The starting design was an antibody Fv set against a bacterial thermonuclease family protein. Every effect below comes from a computed structure of the complex, and none has been confirmed by experiment.

Target: MSSTAPSNSENDLYTYKAKITSVYDGDTVTANVDLGFKTWAHGEKIRLYRINTPEVRGVERPQGLISRDWLREKLMDKEVLIRTVRDKKGKYGRYLAEIFLDGVNINEQLVEEGLAEYKEY

Starting design: VH: EVKLVESGGGLVKPGGSLKLSCAASGFTFSNYGMSWVRQSPEKRLEWVAEVGFIGDRQYYPDTVTGRFTISRDNAKNILYLEMSSLRSEDTAMYYCTRTSQLKILVKVFDYWGQGTLVTVSA VL: DILLTQSPASLSASVGETVTITCRASENALFAIAWYQQKQGKSPQLLVYNVDELFEGVPSRFSGSGSDTQFSLKINTLQPEDFGTYYCQHYFLRKYTFGGGTKLEIK

Folding the sequences together gives this model.
């Protein structure tokens, strides 16, 4: 089992339902995030926490497109759970998050498939 | 030093079952995917199962799907392969292998055991 | 699924010669080609990964090359311990494919 239900010690207040609306590359997506009380944050940019995928530009483009296309096939238009790190945007305007589809941690699955590598820190 | 030691091979009748084991040492077992690769009498190599490093994801080719089950015990550093509904074409040397991602999109079998022979014959 | 066709199926060569073994992929294999050596009575051993990178401990007389669908393993200055069977391998999205092998006989 790749993860368990969140607890208070794991910042349960930072877990949201979301619908993935676009995939820019293998570690960056856009989602509409359900904040509850009939309130949604539309168009939020999400960076997949703790992993790195090849760039979709430049010399890495062939590999980058492979990781991106896998993630698109996996997540596009799907309802997911997003668990953010500290629930704030970094300096590039993106939330850092883990994405769960049907209980499966997609950040970890990307690494296990050989499509990403862990990012130190 | 990385060491993989298979056991559990033998002679079995068609339709029978067999469970292979692989004892692993010399590396942090839970950091690596593990695979079984078999070699036919004609010397062809075929990947037949992989389990991810956590143990909750398993992958199989169509040739064995539904008949073979790979699993791992990370506490004991043991990899398993349960084989059922065995057929004559499953006769092969079965190798325990460590599956390594050496680069993104580059996965290989970097260490192999000596193999255990499975013979499926009437 | 990608298919790997190795040629030649078998090859005889003398010690000191240079030989080249090929692996043809049915579609673009990018960087995911590896080569294994299997000596008689032994398990396969990884030689080359990522097309042209030598695995640890592999002598520099081995080299890999290629791109797209055409890949080669070159063995310079053959030694007696180099005879055996060589396999190429490809990985893509949870699928591993091996070539049919090339048997190298020294003589």
């Amino acid at each position: 089992m790749s993860s368990t239900a969140p607890s208070n010690s794991e910042n349960d207040l930072y877990t949201y339902k979301a619908k993935i609306t676009s995939v820019y590359d293998g570690d960056t997506v856009t989602a509409n995030v359900d904040l509850g009380f009939k309130t949604w944050a539309h168009g939020e940019k999400i960076r997949l926490y703790r992993i790195n995928t090849p760039e979709v530009r430049g010399v890495e483009r062939p590999q980058g497109l492979i990781s991106r296309d896998w993630l698109r096939e996996k997540l596009m238009d799907k309802e997911v759970l997003i668990r953010t790190v500290r629930d704030k945007k970094g300096k590039y305007g993106r939330y850092l998050a883990e994405i769960f589809l049907d209980g499966v941690n997609i950040n970890e699955q990307l690494v296990e498939e050989g499509l990403a590598e862990y990012k130190e820190y | 030093e990385v060491k993989l030691v298979e056991s559990g091979g033998g002679l079995v009748k068609p339709g029978g079952s067999l469970k292979l084991s692989c004892a692993a040492s010399g590396f942090t077992f839970s950091n690596y995917g593990m695979s079984w690769v078999r070699q036919s009498p004609e010397k062809r190599l075929e990947w037949v199962a992989e389990v991810g490093f956590i143990g909750d994801r398993q992958y199989y080719p169509d040739t064995v799907t539904g008949r073979f089950t790979i699993s791992r015990d990370n506490a004991k550093n043991i990899l398993y392969l349960e084989m059922s509904s065995l057929r004559s074409e499953d006769t092969a040397m079965y190798y325990c292998t460590r599956t390594s991602q050496l680069k993104i999109l580059v996965k290989v079998f970097d260490y192999w055991g000596q193999g255990t022979l499975v013979t499926v014959s009437a | 699924d990608i298919l790997l066709t190795q040629s030649p199926a078998s090859l005889s060569a003398s010690v000191g010669e240079t030989v080249t073994i090929t692996c043809r992929a049915s579609e673009n294999a990018l960087f995911a080609i590896a080569w294994y050596q299997q000596k008689q009575g032994k398990s396969p051993q990884l030689l080359v990964y990522n097309v042209d990178e030598l695995f640890e401990g592999v002598p520099s007389r081995f080299s890999g090359s290629g791109s797209d669908t055409q890949f080669s393993l070159k063995i310079n200055t053959l030694q007696p311990e180099d005879f055996g069977t060589y396999y190429c391998q490809h990985y893509f999205l949870r699928k591993y494919t091996f070539g049919g092998g090339t048997k190298l006989e020294i003589k």

Numbering runs sequentially along each chain. Heavy-chain CDR-H2 lay against an acidic target helix, where heavy-chain R57 formed a salt bridge with E112 and Y59 hydrogen-bonded to E113. In CDR-H3, I104 rested on target P54 and L115 to E117, while L105 reached Q63 and I66 on another helix. The light-chain loops also covered that helix, and light-chain R94 paired with target E113.

## Round 1

Heavy-chain Q101I with light-chain A32F was predicted to strengthen binding. I101 gave up the glutamine's hydrogen bonds to the backbone of target G114 and A116 but stayed against G114. F32 reached target I66, which the alanine had not, and heavy-chain I54 gained a backbone hydrogen bond to target E112. Added nonpolar contact may have outweighed the lost bonds, though neither swap was tested alone. This became the reference.

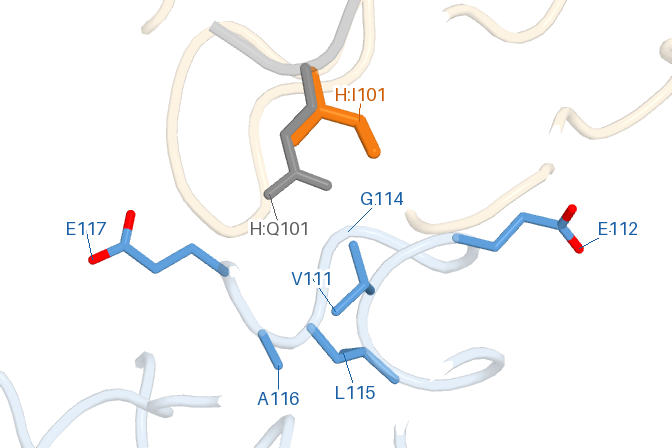
Heavy-chain Q101I near target G114 and A116, with the old side chain gray, the new one orange and target residues blue. These views use one predicted model apiece and draw its polar contacts as dashes; the text follows the consensus of the predictions, so the two can differ.

## Round 2

Light-chain F31L and L93V together were predicted to weaken binding sharply. L31 only grazed target Q63, where the ring had rested, and V93 no longer packed against target L115. Both smaller side chains seemed to fall short, and heavy-chain I54 also lost its hold on target E108 and E112. The reference stood.

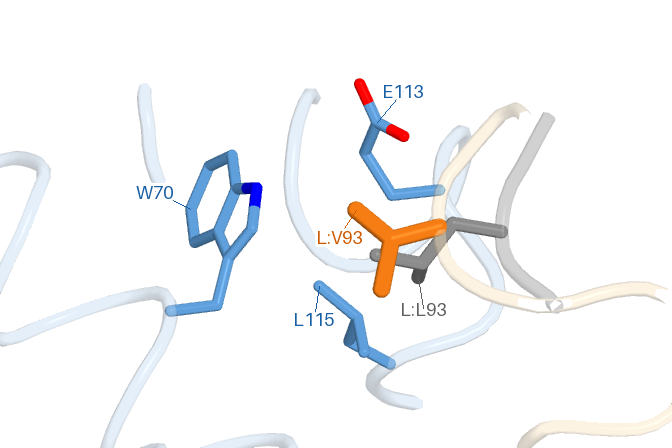
Light-chain L93V with target W70, E113 and L115.

## Round 3

Heavy-chain F53D and I101F made the design far less likely to bind, by the model. F53 had lain against target E112 and hydrogen-bonded to it through the backbone, whereas D53 made no lasting contact, perhaps repelled by the glutamate. F101 added contact with target E113, but neighbouring CDR-H2 contacts from heavy-chain I54 were lost. Both swaps were dropped.

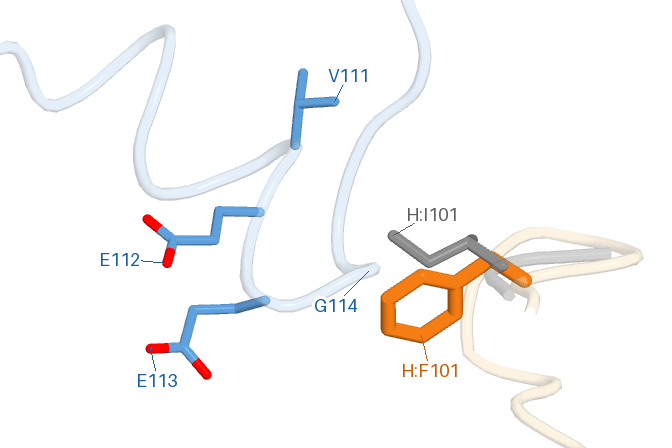
Heavy-chain I101F beside target V111 to G114.

## Round 4

Heavy-chain G52D was predicted to be deleterious. The glycine had only brushed target E112, while the aspartate pressed a negative charge against it. Heavy-chain F53 and I54 lost their backbone hydrogen bonds to E112, suggesting that repulsion or crowding had unsettled the loop. The glycine stayed.

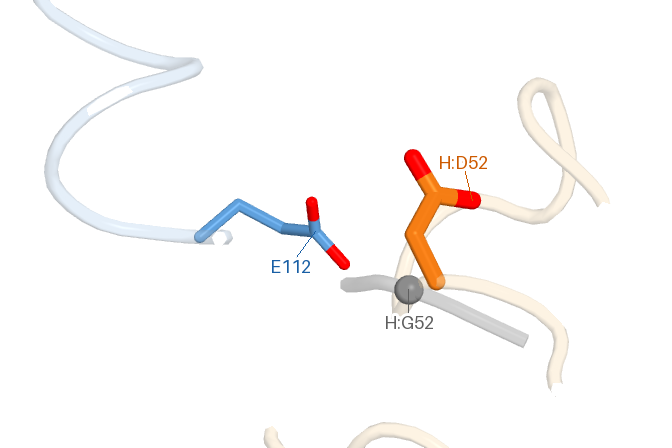
Heavy-chain G52D next to target E112.

## Round 5

Heavy-chain G55F was predicted to be beneficial. Where glycine had made no stable contact, F55 spread over target V104, E108, Q109 and E112, and its backbone hydrogen-bonded to E112. The ring probably suited the valine and the nonpolar stems of those polar side chains. The gain came even though heavy-chain R57 and light-chain R94 lost salt bridges to E112, and R57 ended up near the like-charged target K74. F55 entered the reference.

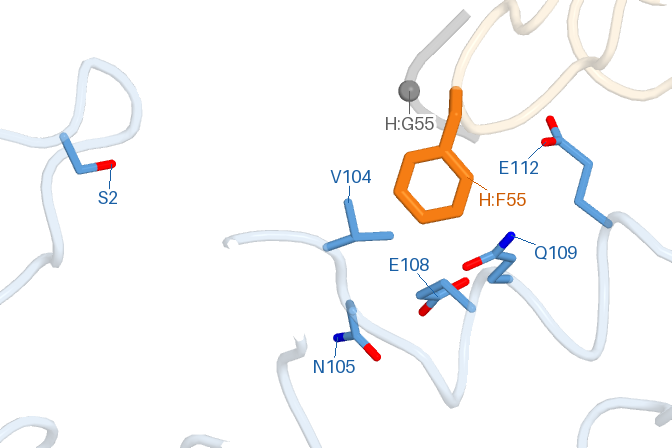
Heavy-chain G55F with target V104, E108, Q109 and E112.

## Round 6

Predicted binding weakened with heavy-chain K107G and light-chain F92L. The lysine had only skimmed target E112 and E113, and the glycine lost even that. L92 still met target I66, as the phenylalanine had. Heavy-chain F53 and I101 lost packing on target E112 and G114 respectively, but the contacts did not reveal which swap was responsible. Neither was kept.

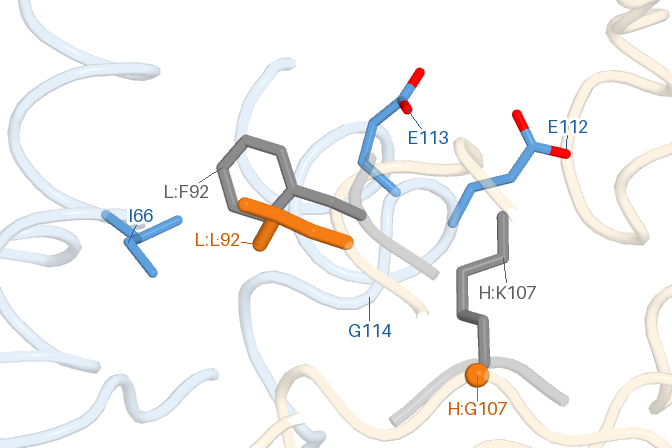
Light-chain F92L and heavy-chain K107G with target I66 and E112 to G114.

## Round 7

For heavy-chain F55S with Y59D, the model predicted much weaker binding. S55 kept the backbone hydrogen bond to target E112 and could also bond through its hydroxyl, but the ring's broad packing was gone. D59 lost the tyrosine's light contact with target E112 and E113 and brought acid toward an acidic surface. Either could have hurt, and the reference was retained.

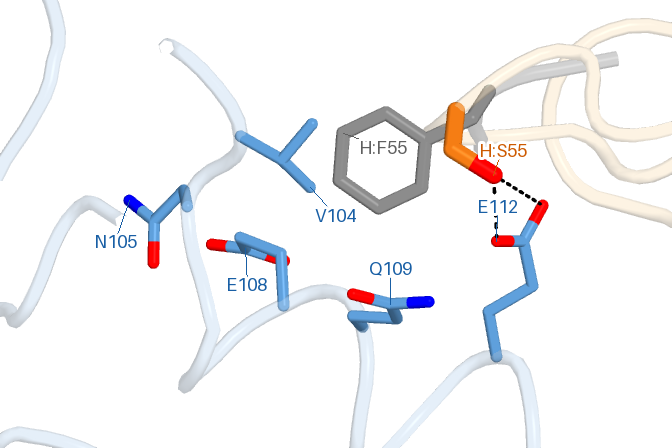
Heavy-chain F55S near target V104, E108, Q109 and E112.

## Round 8

Heavy-chain D56N was predicted to be neutral. Both residues made only glancing contact with target E112, so the charge was probably too peripheral for its removal to matter. The swap was not adopted.

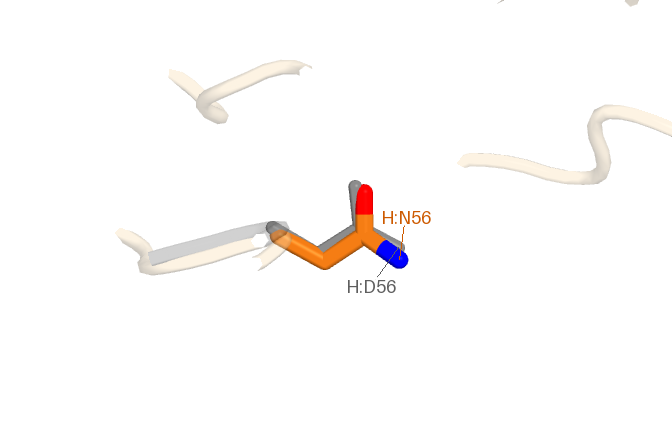
Heavy-chain D56N, with no target residue close enough to draw.

## Round 9

Heavy-chain N31D left predicted binding about the same. This CDR-H1 position lay off the interface with either side chain, which likely explains why an added acid was tolerated. The reference did not change.

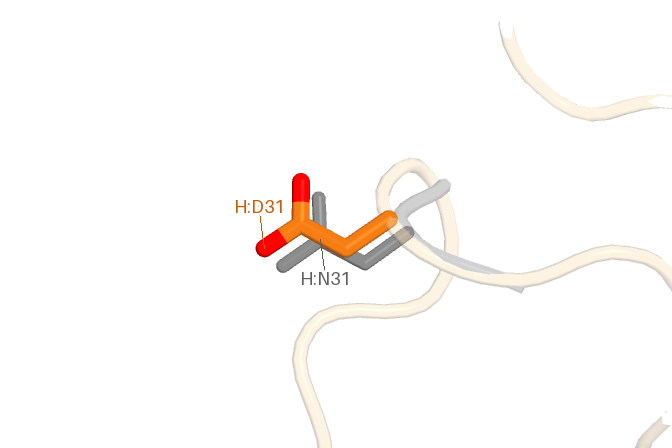
Heavy-chain N31D, with no target residue within drawing range.

## Round 10

Together, heavy-chain G33A, F55R, D56N and T99P were predicted to be strongly deleterious. R55 kept only the contact with target V104, forming no salt bridge despite the nearby glutamates and losing the backbone bond to E112. N56 slipped out of contact, and positions 33 and 99 had none before or after. Losing the ring was a plausible cause, though proline could also have distorted CDR-H3. The set was discarded.

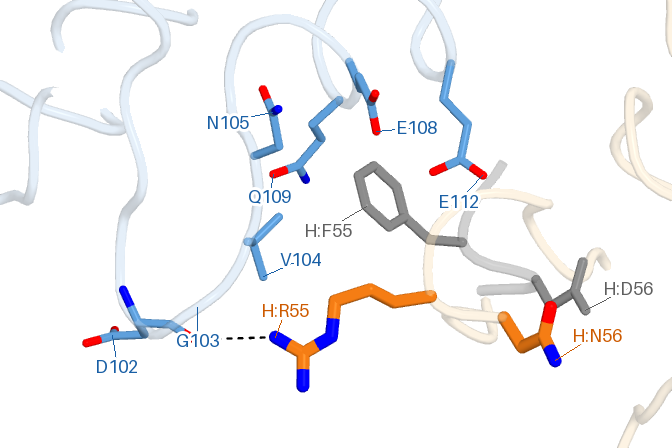
Heavy-chain F55R and D56N near target V104, E108, Q109 and E112.

## Round 11

Heavy-chain K107T was about as likely to bind as the reference, by the model. Threonine lost the lysine's marginal contact with target E112 and E113, so that positive charge apparently contributed little. Elsewhere, heavy-chain Y59 settled against target E113 while light-chain F31 left target Q63. The lysine remained.

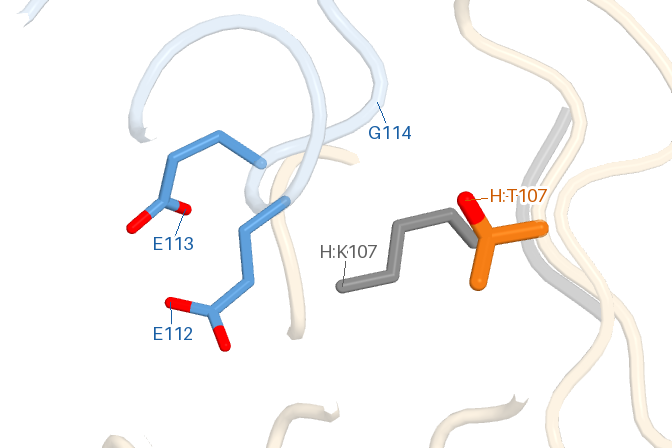
Heavy-chain K107T with target E112, E113 and G114.

## Round 12

Heavy-chain F53Q plus F55Y was predicted to weaken binding. Both kept their backbone hydrogen bonds to target E112, but neither packed against it any longer. Y55 still touched target V104 and gained a hydrogen bond to the backbone of N105, while leaving E108 and Q109. The new bond apparently did not make up for the lost packing, and both phenylalanines stayed.

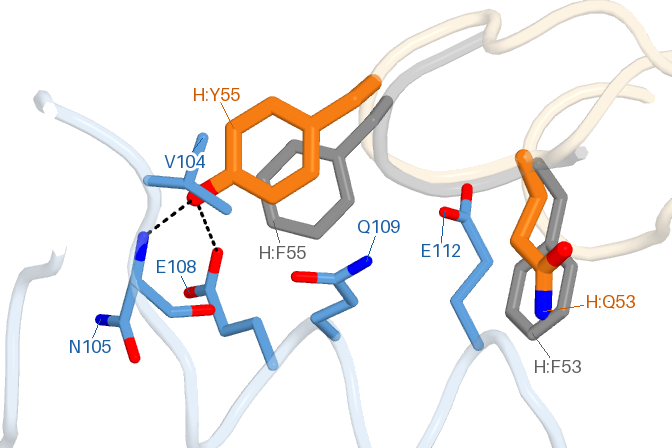
Heavy-chain F55Y and F53Q with target V104, N105, E108, Q109 and E112.

## Round 13

Heavy-chain F53Y, I54M and I104L, combined with light-chain L93Q, were predicted to weaken binding greatly. Y53 and M54 preserved their predecessors' contacts, and L104 traded target E117 for T53. Polar Q93 lost the nonpolar contact with target L115. That loss echoed round 2, but the contacts could not assign the drop to any single swap. None was carried forward.

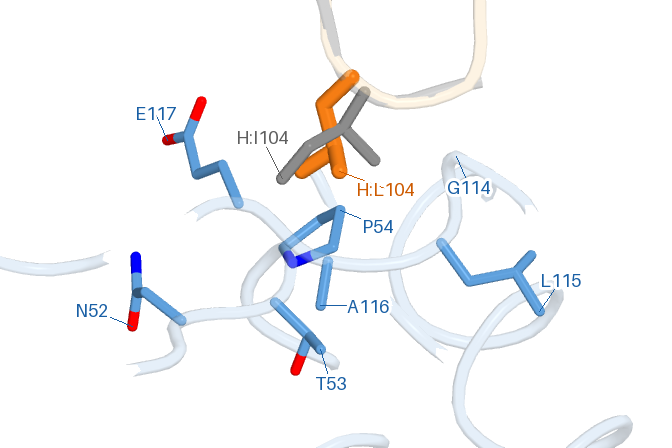
Heavy-chain I104L among target T53, P54 and L115 to E117.

## Round 14

With heavy-chain G33A, D56N, R57T and K107T, the design was more likely to bind, by the model. R57 had touched target V104 while sitting near K74. T57 removed that like-charge pairing and hydrogen-bonded to target E112, as did the backbone of N56. A33 and T107 made no steady contact. Since D56N and K107T had each been neutral alone, R57T was a plausible contributor, but it was never isolated. All four joined the reference.

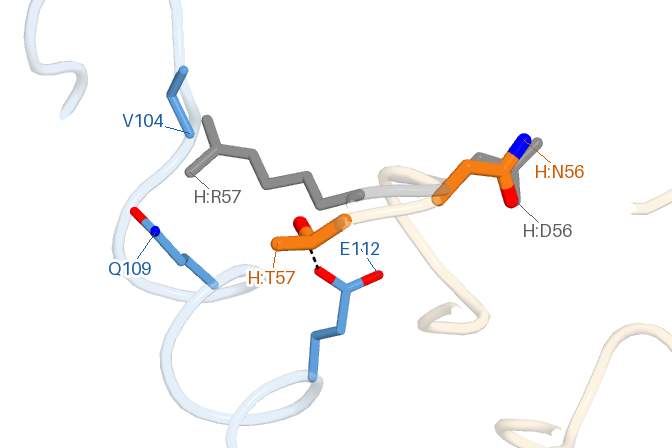
Heavy-chain R57T and D56N with target V104, Q109 and E112.

## Round 15

Heavy-chain I54G and L105F with light-chain F31N and L93Y were predicted to be highly deleterious. The larger residues extended their contacts, F105 to target P54 and Y93 to target I66 and W70. However, G54 lost the packing on target E108, V111 and E112, and N31 left Q63. Heavy-chain N56 and T57 also lost their hydrogen bonds to E112, so a loosened CDR-H2 may have outweighed the additions. The reference held.

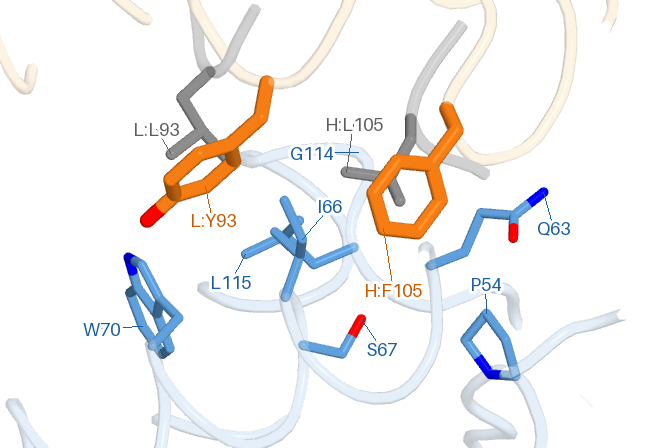
Heavy-chain L105F and light-chain L93Y near target P54, I66, W70 and L115.

## The final design

The best design came from round 14 and was predicted to bind far better than the start, with a confidently modelled interface. It carried heavy-chain G33A, G55F, D56N, R57T, Q101I and K107T, plus light-chain A32F.

Final design: VH: EVKLVESGGGLVKPGGSLKLSCAASGFTFSNYAMSWVRQSPEKRLEWVAEVGFIFNTQYYPDTVTGRFTISRDNAKNILYLEMSSLRSEDTAMYYCTRTSILKILVTVFDYWGQGTLVTVSA VL: DILLTQSPASLSASVGETVTITCRASENALFFIAWYQQKQGKSPQLLVYNVDELFEGVPSRFSGSGSDTQFSLKINTLQPEDFGTYYCQHYFLRKYTFGGGTKLEIK

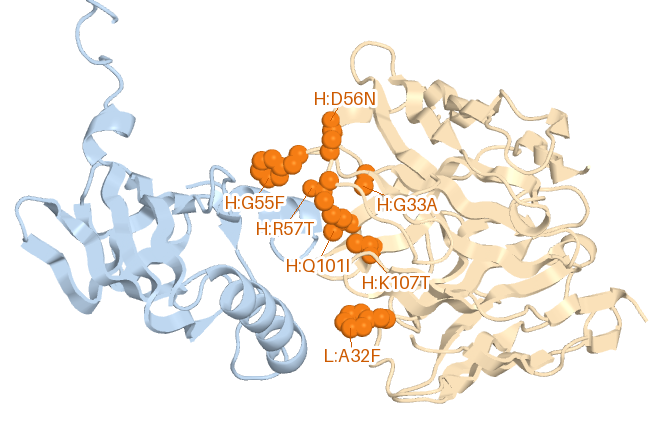
The final complex, with the target pale blue, the binder pale orange and side chains that differ from the start as orange spheres.

## What this target wants

The predictions favored a CDR-H2 wrapped around target E112, with backbone hydrogen bonds from heavy-chain 53 to 56 and a small hydroxyl side chain at 57. Nonpolar bulk at heavy-chain F53, I54 and F55 covered the surrounding helix, with phenylalanine at 55 the best-supported choice. Heavy-chain Y59 served target E113.

The rest of the favored interface was largely hydrophobic. Heavy-chain I101, I104 and L105 covered target G114 to E117, with L105 also bonding to the G114 backbone. Light-chain F31, F32 and F92 lay on target Q63 and I66, and light-chain L93 met target L115.

The predictions disfavored acid pressed against target E112, although peripheral charges mattered little and salt bridges to E112 proved dispensable. Designs with smaller or more polar residues at heavy-chain 53 to 55 or light-chain 31 and 93 also fared worse in the model, though those swaps always came in combination with others.